A glutamate on one helix of the target, the G protein alpha-13 subunit (gpa-13) of Caenorhabditis briggsae, sat in a cluster of side chains from the nanobody designed against it. The structures and changes in binding described here were all computed, not measured.

Target sequence: GCNSSSLNKLQVPEVRASRSNTPASQKSSDQSYSHIRLLLLGSAESGKTTVLEQVRLLYKQHFTESEYFHRRAFIYHNIFKCIKSLCRAMKMSDIGFADPINMGRSQSIIADEENHYGIFSKELAEKIKCIWADKSMQSLYARRSQFNLNDSAAYFLNNLDKINTLDYKPSDRDLIMAYVPTCGVQNVIFTASNQSFQLFDIGGQKIDRRKWATQYEGIDAIFFCLAISEYDQKMNEDMVTNRLDDALKLLETISEEPMFATTPIYLFLNEIDVFCEKLDVIPLSNYRKDFPGGDQDDALDFMENLAVAALGKRDKSLYRVYRCIAIDTQMMAELLSTVFKDIMKRKR

Starting nanobody: EVQLVESGGGVVQPGGSLRLSCAASGFTFSSYALYWYRQAAGIERELIASISSGGRTNYVDSVKGRFTISRDNSENTMYLQMNSLRAEDTGLYYCARAPYGSSRTAFKLSGTSYDYWGQGTLVTVSS

Here is the predicted structure of the unmutated complex.
């Protein structure tokens, strides 16, 4: 979901500009007939926004200075939230810091309620670096899949000195690795294999989900992102609802929507790396009684079958299923090329 | 950027053994199925063995029991242990990887323009 109160206080122009940057969908009666129109769906943190960023990167869509500034702010925020989450996890564990001085630093981080959308003070940066370098913290991080963390946390924390400079400009990789919430509707117009496409990404607020299917006529294909690693995770909104179950219900709702009855669904089973690492320590059978057991390949097949089951009676010609790691640019380049070719064949 | 580099080829007597290596870079090695192909003179490349991302292996009948495919994800390297070599095993050996999403199965490569191949390593079995 979108944290609009924090964003409002920051007043980051990118968020507001992104919501107003849907001109093709609003003026596209002439232009939409020249574009293949794609709708990107999935819950918050499913990786759907990462897919949009991969399309921007791979198909050479420019980022404005405002967009870089906005994403930089979220990079600082994400670093702070990550180290704070790790400090809380350390506090809840039986394992203390290897360096006792870090306990005080950790308590200071936990107590800090600022959002930190800008460069860290020298004092704060030093606390973060010392905590991150602690051997006990590194041991805790090695179990990161249990916290549903991917490689992005280490990626930014290992580069804090470079990032925490006044003239820091995020690299393309930094933009892919950063989590930036989606508010409103964003879209990208791009060309792949000599065909023009338009990909729409809309915010995943629970209240708005029931209306957006009726707001978008003429969608040629749906990209649905499902984070399969979330089989052990609960929704932040209520801390009761299983995230995977909620995502599967959303998929079922989309598949049954009359407006999309003949619209092909391209299903991206995301975070397969975190999923496979998590299986070693959090058995899938603890959360899915219908899983018969087996190796990682069996578990991946099971998750795929579970997602296909959520599509209900949808004809096999109207969906495709892909396993992916959305932050993996080489994989996504290859996968998206395959997907766009399949979509083009269908339009013939 | 995707690179596959074979090594370990050479000249060996019938009944001998060789171990081929395929060093990979430019992609997340552990997420991909990998393949060994061989090409004898005047013949199209033929699949001889495959290994899934999860470590499941498959072999064509002509090499089953003699060749063993393996992978070391920490070293981004795939191996082919070849035992009881025969004259008909002579050829250029390639490691290969398909573009992601082109096929779900680990057992077959298409000959599409997106397949990734190494340069090959020559194995000669001569009496």
């Amino acid at each position: 979901g979108c944290n609009s109160s924090s964003l409002n206080k920051l007043q980051v122009p990118e968020v507001r500009a992104s919501r107003s940057n849907t001109p093709a969908s609003q003026k596209s009666s002439d232009q939409s007939y020249s574009h293949i129109r794609l709708l990107l769906l999935g819950s918050a943190e499913s990786g759907k926004t990462t897919v949009l960023e991969q399309v921007r990167l791979l198909y050479k869509q420019h980022f404005t200075e405002s967009e870089y500034f906005h994403r930089r702010a979220f990079i600082y925020h994400n670093i702070f939230k990550c180290i704070k989450s790790l400090c809380r996890a350390m506090k809840m564990s039986d394992i203390g810091f290897a360096d006792p001085i870090n306990m005080g630093r950790s308590q200071s981080i936990i107590a800090d309620e600022e959002n930190h959308y800008g460069i860290f003070s020298k004092e704060l940066a030093e606390k973060i670096k010392c905590i991150w370098a602690d051997k006990s913290m590194q041991s805790l991080y090695a179990r990161r899949s249990q916290f549903n963390l991917n490689d992005s946390a280490a990626y930014f924390l290992n580069n804090l000195d470079k990032i925490n400079t006044l003239d820091y400009k995020p690299s393309d990789r930094d933009l892919i690795m950063a989590y930036v919430p989606t508010c409103g509707v964003q879209n990208v117009i791009f060309t792949a294999s000599n065909q023009s496409f338009q990909l729409f990404d809309i915010g995943g607020q629970k209240i708005d989900r029931r209306k957006w299917a009726t707001q978008y006529e003429g969608i040629d294909a749906i990209f649905f992102c499902l984070a399969i690693s979330e089989y052990d995770q609960k929704m932040n909104e209520d801390m009761v609802t299983n995230r995977l179950d909620d995502a599967l219900k959303l998929l079922e709702t989309i598949s049954e929507e009359p407006m999309f009855a003949t619209t092909p669904i391209y299903l991206f089973l995301n975070e397969i790396d975190v999923f496979c690492e998590k299986l070693d320590v959090i058995p899938l059978s603890n959360y899915r009684k219908d899983f018969p057991g087996g190796d990682q390949d069996d578990a991946l097949d099971f998750m795929e079958n579970l997602a296909v089951a959520a599509l209900g009676k949808r004809d096999k010609s109207l969906y495709r299923v892909y396993r992916c790691i959305a932050i993996d640019t080489q994989m996504m380049a290859e996968l998206l090329s395959t997907v766009f070719k399949d979509i083009m064949k269908r339009k013939r | 950027e995707v690179q596959l580099v074979e090594s370990g080829g050479g000249v060996v007597q019938p009944g001998g053994s060789l171990r081929l290596s395929c060093a990979a870079s430019g992609f997340t090695f552990s997420s991909y199925a990998l393949y060994w192909y061989r090409q004898a003179a005047g013949i199209e490349r033929e699949l001889i063995a495959s290994i899934s991302s999860g470590g499941r292996t498959n072999y064509v009948d002509s090499v089953k029991g003699r060749f063993t495919i393996s992978r070391d994800n920490s070293e981004n390297t795939m191996y082919l242990q070849m035992n009881s070599l025969r004259a008909e095993d002579t050829g250029l050996y390639y490691c290969a990887r398909a573009p992601y999403g082109s096929s779900r199965t680990a057992f077959k490569l298409s000959g599409t323009s997106y397949d990734y191949w190494g340069q090959g390593t020559l194995v000669t079995v001569s009496s």

That glutamate was Glu334. It formed a salt bridge with the binder's Arg97, took hydrogen bonds from Tyr32 and Tyr116, and lay against Pro99. The target also offered hydrophobic Met331 and Leu335, a strand carrying Arg323, and an acidic patch of Asp295, Asp297 and Asp298. Numbering is sequential rather than by an antibody scheme. The residues named here belong to the binder up to 127 and to the target above that.

The first step combined Arg56Ser, Tyr100Ser and Lys108Glu. Arg56, in CDR2, had formed salt bridges across the acidic patch. In CDR3, Tyr100 had lain against the target's Arg323, Met331 and Leu335, while Lys108 had no lasting contact. Predicted binding fell sharply, and the starting design was kept. The variant could not be placed reliably on the target. Losing the salt bridges was a plausible cause, but the substitutions could not be judged separately.

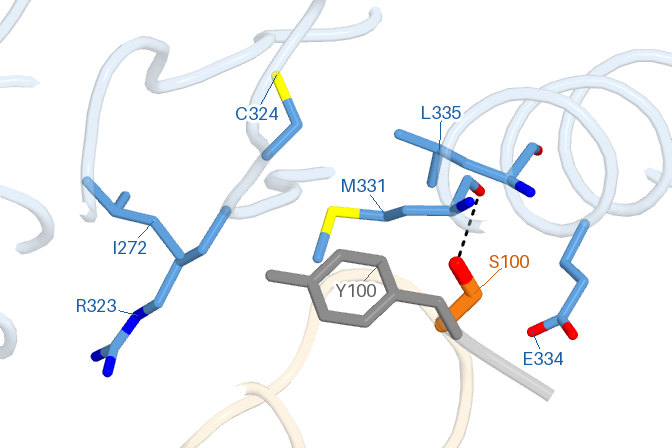
Tyr100Ser, with the old side chain in gray, the new one in orange, and target residues including Arg323, Met331, Glu334 and Leu335 in blue. Only one of the repeated predictions is pictured each time, with dashes for its possible hydrogen bonds; the text counts only contacts that most of the models share.

The second step made Tyr32His, Ser53His, Gly54His, Arg56His and Pro99Lys. Tyr32 and Pro99 had met the target's Glu334, Ser53 and Gly54 had grazed Asp297, and Arg56 had held the acidic patch. Once these were made, the modelled interaction was severely undermined, and they were dropped. Again no dependable pose emerged. Histidine is mostly uncharged at neutral pH and probably replaced arginine poorly, although disturbance around Glu334 may have mattered as much.

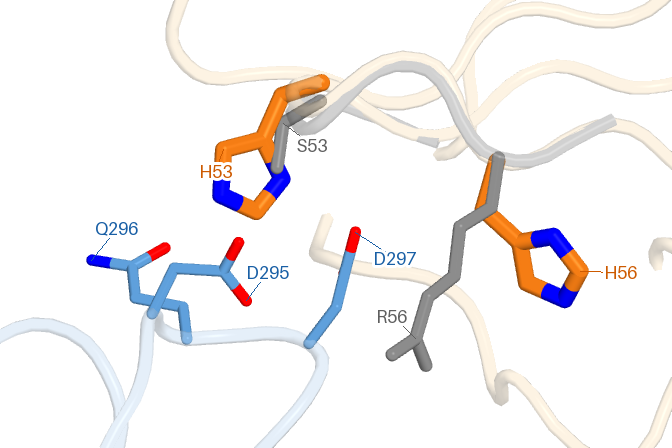
Arg56His and Ser53His by the target's Asp295, Gln296 and Asp297, with the old binder laid onto the new pose.

The third step brought Ser31Tyr, Tyr100Ser, Ser102Tyr, Ser103Thr and Lys108Gln. Ser31, in CDR1, had brushed the target's Ile325 and Met331, Tyr100 had spanned strand and helix, and Ser102 had grazed Thr338. Ser103 and Lys108 had no steady partner. In the prediction, this set appeared to boost binding greatly, and it became the best design so far.

The binder shifted. Tyr31 settled against Asp273, Ile325 and Met331, and Tyr32 traded its hydrogen bond to Glu334 for contact with Met331. Ser100 stayed against the helix and hydrogen-bonded to Glu334, while Gly101 paired backbone to backbone with Arg323. Thr103 lay along Val321, Tyr322 and Arg323 and hydrogen-bonded to Glu304. A smaller residue at 100 may have let CDR3 approach the strand while the new ring at 31 covered hydrophobic surface, but the credit belonged to the whole set.

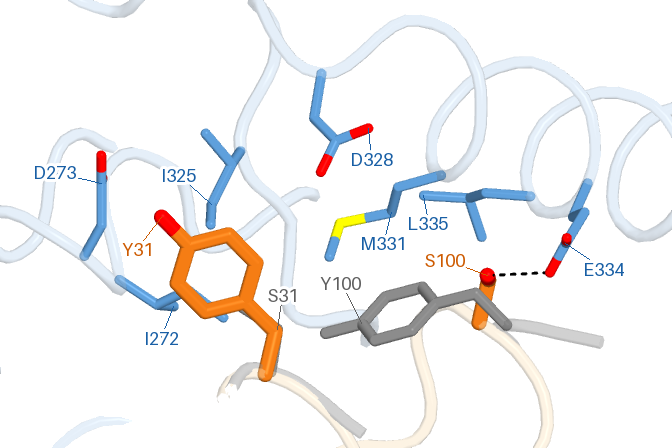
Tyr100Ser and Ser31Tyr among the target's Asp273, Ile325, Met331, Glu334 and Leu335.

The fourth step paired Tyr102Ser with Ser113Glu. Tyr102 had only skimmed the target's Arg323, and Ser113 had no stable contact. In this variant the binder's predicted hold was stronger, and both substitutions were carried forward. Ser102 still skimmed Arg323, and Glu113 found no partner. Elsewhere Tyr31 gained contact with Asp328, and Tyr116 lost its hydrogen bond to Glu334. These contacts did not clearly explain the gain.

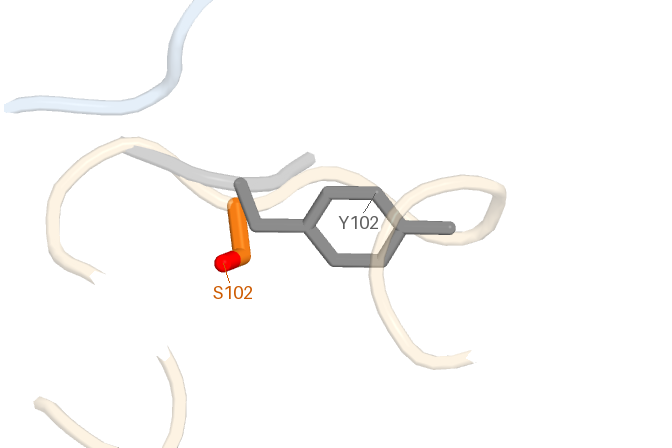
Tyr102Ser, with no target residue close enough to be drawn.

The fifth step tried Ser100Tyr and Arg104Thr. Ser100 had nestled against the target's Met331, Glu334 and Leu335. Arg104, originally salt-bridged to Asp301 and Glu304, by now had no steady contact. Bearing these substitutions, the binder was predicted to bind far less strongly, and they were discarded. No trustworthy pose was found. Tyrosine had fitted at 100 in the starting design, so the shifted loop may no longer have had room for it, though Thr104 could also have contributed.

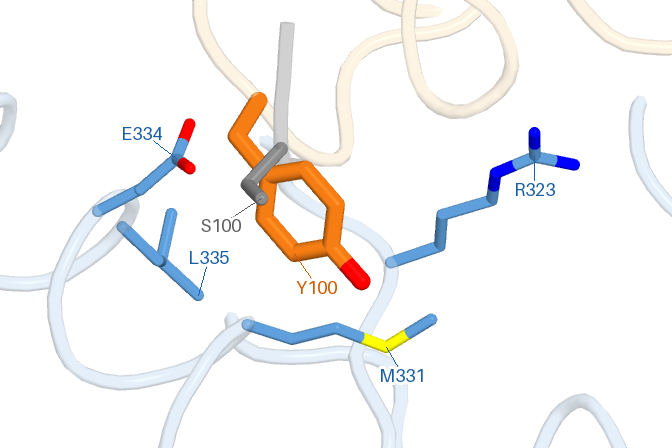
Ser100Tyr with the target's Arg323, Met331, Glu334 and Leu335.

The sixth step made Thr103Met and Arg104His. Thr103 had rested on the target's Glu304 and the strand from Val321 to Arg323, with Arg104 unengaged. Computed binding moved downward, and the best design so far stood. Met103 touched the same residues and His104 grazed Arg323, but Val2 lost contact with Gln330, and Thr28 and Tyr31 with Asp328. The longer methionine perhaps tilted the binder away from that edge of the site.

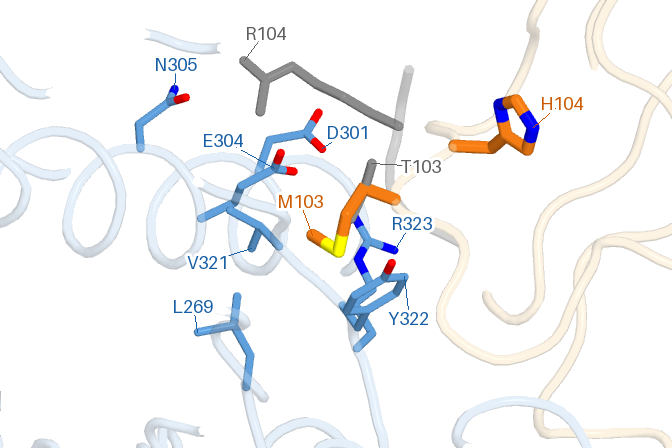
Thr103Met and Arg104His by the target's Glu304, Val321, Tyr322 and Arg323.

The seventh step introduced Thr105Tyr, Gly111Pro and Thr112Ser, all at CDR3 positions without lasting contacts. With these in place, the modelled interaction was preserved at about its previous strength, and the set was not adopted. Tyr105 just reached the target's Asp297, while Pro111 and Ser112 stayed unengaged. Arg104 regained a salt bridge to Asp301, but Tyr31 and Ser100 lost some packing, so gains and losses may have cancelled.

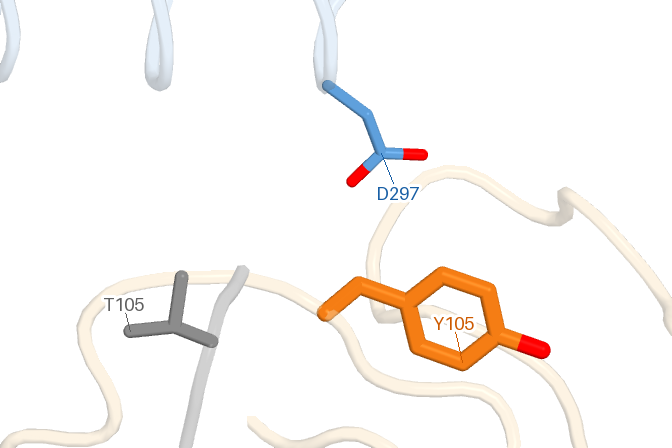
Thr105Tyr near the target's Asp297, with the old binder laid onto the new pose.

The eighth step joined Tyr31Trp to Gly111Pro and Thr112Ser. Of the old residues, only Tyr31 had engaged the target, at Asp273, Ile325, Asp328 and Met331. The combination appeared neutral for predicted binding and was not kept. Trp31 retained Asp273 and Ile325 but exchanged the others for Cys276 and Glu277. The larger ring seemed to relocate the contact without improving it.

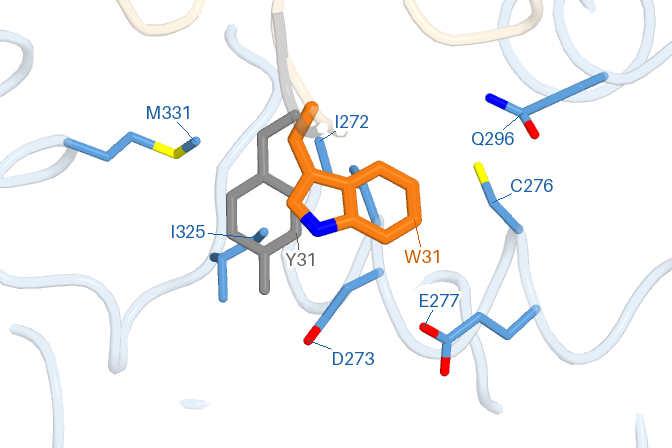
Tyr31Trp among the target's Asp273, Cys276, Glu277, Ile325 and Met331.

The ninth step made Gly111Pro and Thr112Ser alone, where neither old residue had a steady partner. The binder's computed hold was slightly stronger, and this became the best design so far. Neither new residue engaged the target, but Tyr116 recovered its hydrogen bond to Glu334, and Asp115 came near that like charge. Proline restricts the backbone and may have steadied CDR3. In hindsight, Tyr105 and Trp31 had added nothing to this pair.

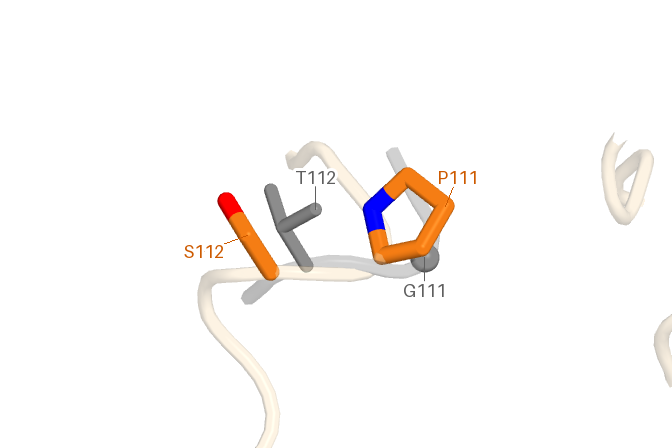
Gly111Pro and Thr112Ser, with no target residue near enough to be drawn.

The tenth step tried Ser30Arg, Arg104Lys and Phe107Trp, replacing residues with no stable contacts. Bearing these, the binder was expected to bind with roughly unchanged strength, and they were left behind. Arg30 grazed the target's Glu277, while Lys104 and Trp107 found no partner. Tyr31 gained a hydrogen bond to Glu277 but left Asp328 and Met331, apparently an even trade.

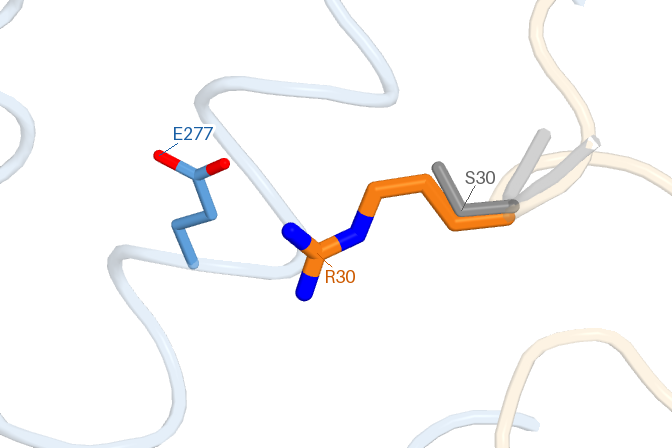
Ser30Arg with the target's Glu277.

The eleventh step combined Ser30Arg, Arg104Pro and Thr105Arg, again at unengaged positions. Predicted binding showed no clear movement, so the best design so far remained. Arg30 and Pro104 made no lasting contact, but Arg105 formed salt bridges with the target's Asp301 and Glu304 and a hydrogen bond with Asn305. Tyr31 made the same trade as before. Surface salt bridges often barely repay the cost of shedding water, which may explain the lack of benefit.

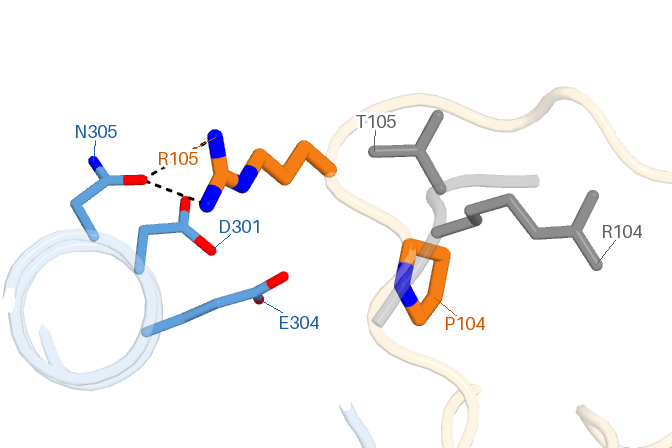
Thr105Arg and Arg104Pro by the target's Asp301, Glu304 and Asn305.

The twelfth step paired Ser30Arg with Ala98Val, where neither old residue had touched the target steadily. Once they were made, the computed interaction stayed much as it was, and neither was retained. The new side chains also lacked partners, and Tyr31 repeated its trade, so the substitutions probably offered the interface little.

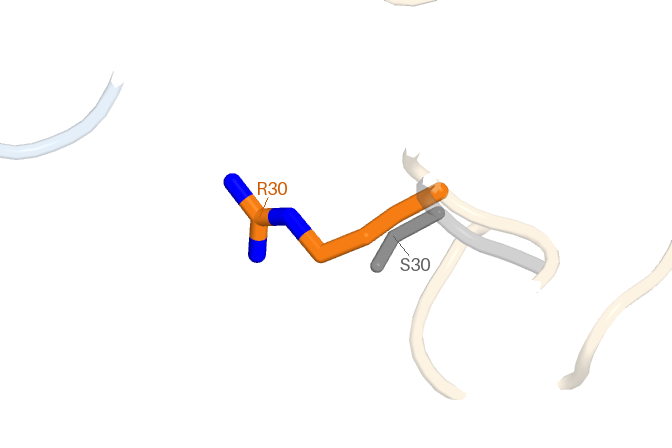
Ser30Arg, with no target residue within drawing distance.

The thirteenth step paired Ser30Arg with Gly54Lys. Ser30 had been unengaged, and Gly54 had lightly touched the target's Gln296 and Asp297. The pair appeared to compromise predicted binding and was dropped. Yet Arg30 formed a salt bridge with the target's Asp151 and Lys54 leaned on Gln296, so the contacts did not explain the loss. Because Arg30 had been tolerated in other variants, suspicion fell on position 54, where CDR2 may need glycine's small size or flexibility.

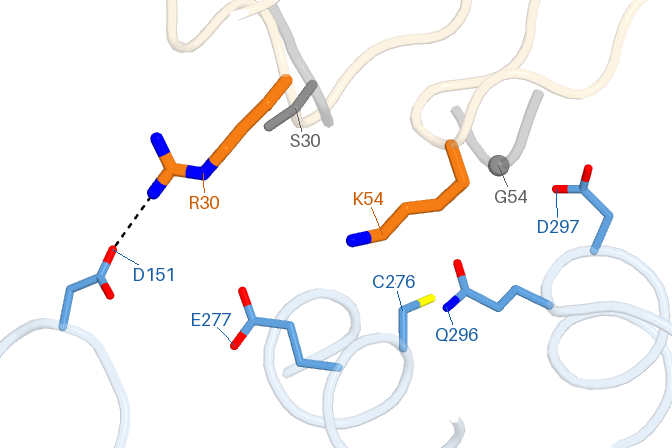
Gly54Lys and Ser30Arg with the target's Asp151, Glu277, Gln296 and Asp297.

The fourteenth step paired Ser30Arg with Asp115Gln. Ser30 had no partner, while Asp115 had sat near the like charge of the target's Glu334. In this variant the predicted hold was essentially unchanged, and the pair was not taken up. Gln115 rested against Glu334, and Tyr31 again swapped Asp328 and Met331 for Glu277. The repulsion was presumably mild, or its relief was offset by that swap.

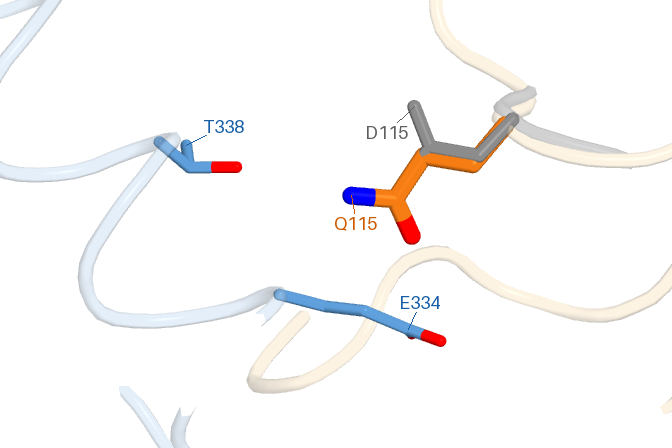
Asp115Gln by the target's Glu334 and Thr338.

The best design overall came from the ninth step and was predicted to bind far better than the start, in a confidently modelled pose. It carried Ser31Tyr, Tyr100Ser, Ser103Thr, Lys108Gln, Gly111Pro, Thr112Ser and Ser113Glu.

Final nanobody: EVQLVESGGGVVQPGGSLRLSCAASGFTFSYYALYWYRQAAGIERELIASISSGGRTNYVDSVKGRFTISRDNSENTMYLQMNSLRAEDTGLYYCARAPSGSTRTAFQLSPSEYDYWGQGTLVTVSS

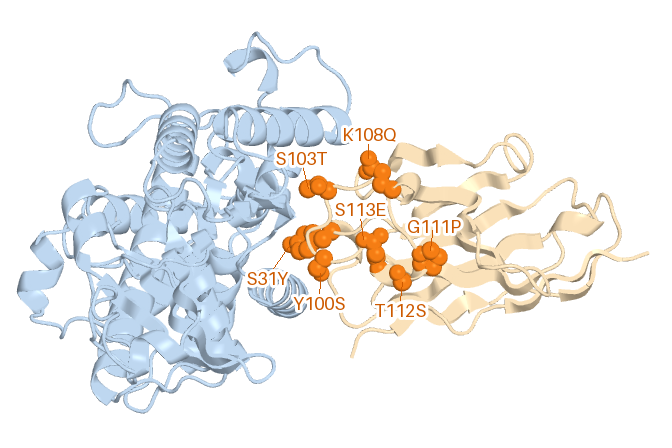
The whole final complex, with the target in pale blue, the binder in pale orange, and side chains that differ from the start as orange spheres.

Against this target, the predictions favored a binder that met Glu334 with a positive charge at 97 and hydroxyls at 100 and 116, and met the acidic patch with arginine at 56, supported by serines at 52 and 53. They favored an aromatic ring at 31 over Asp273 and Ile325, with Tyr32 against Met331. In CDR3 they favored a compact combination of Ser100 on the helix with Gly101 and Thr103 along the strand, helped slightly by Pro111 and Ser112 together.

The changes to avoid, though each was tested only alongside others, were removing Arg56, replacing Gly54 with a large residue, and adding bulk at 100 or 103 once the binder had shifted. Extra positive charge at 30 or 105 brought no predicted gain, even where it formed new salt bridges.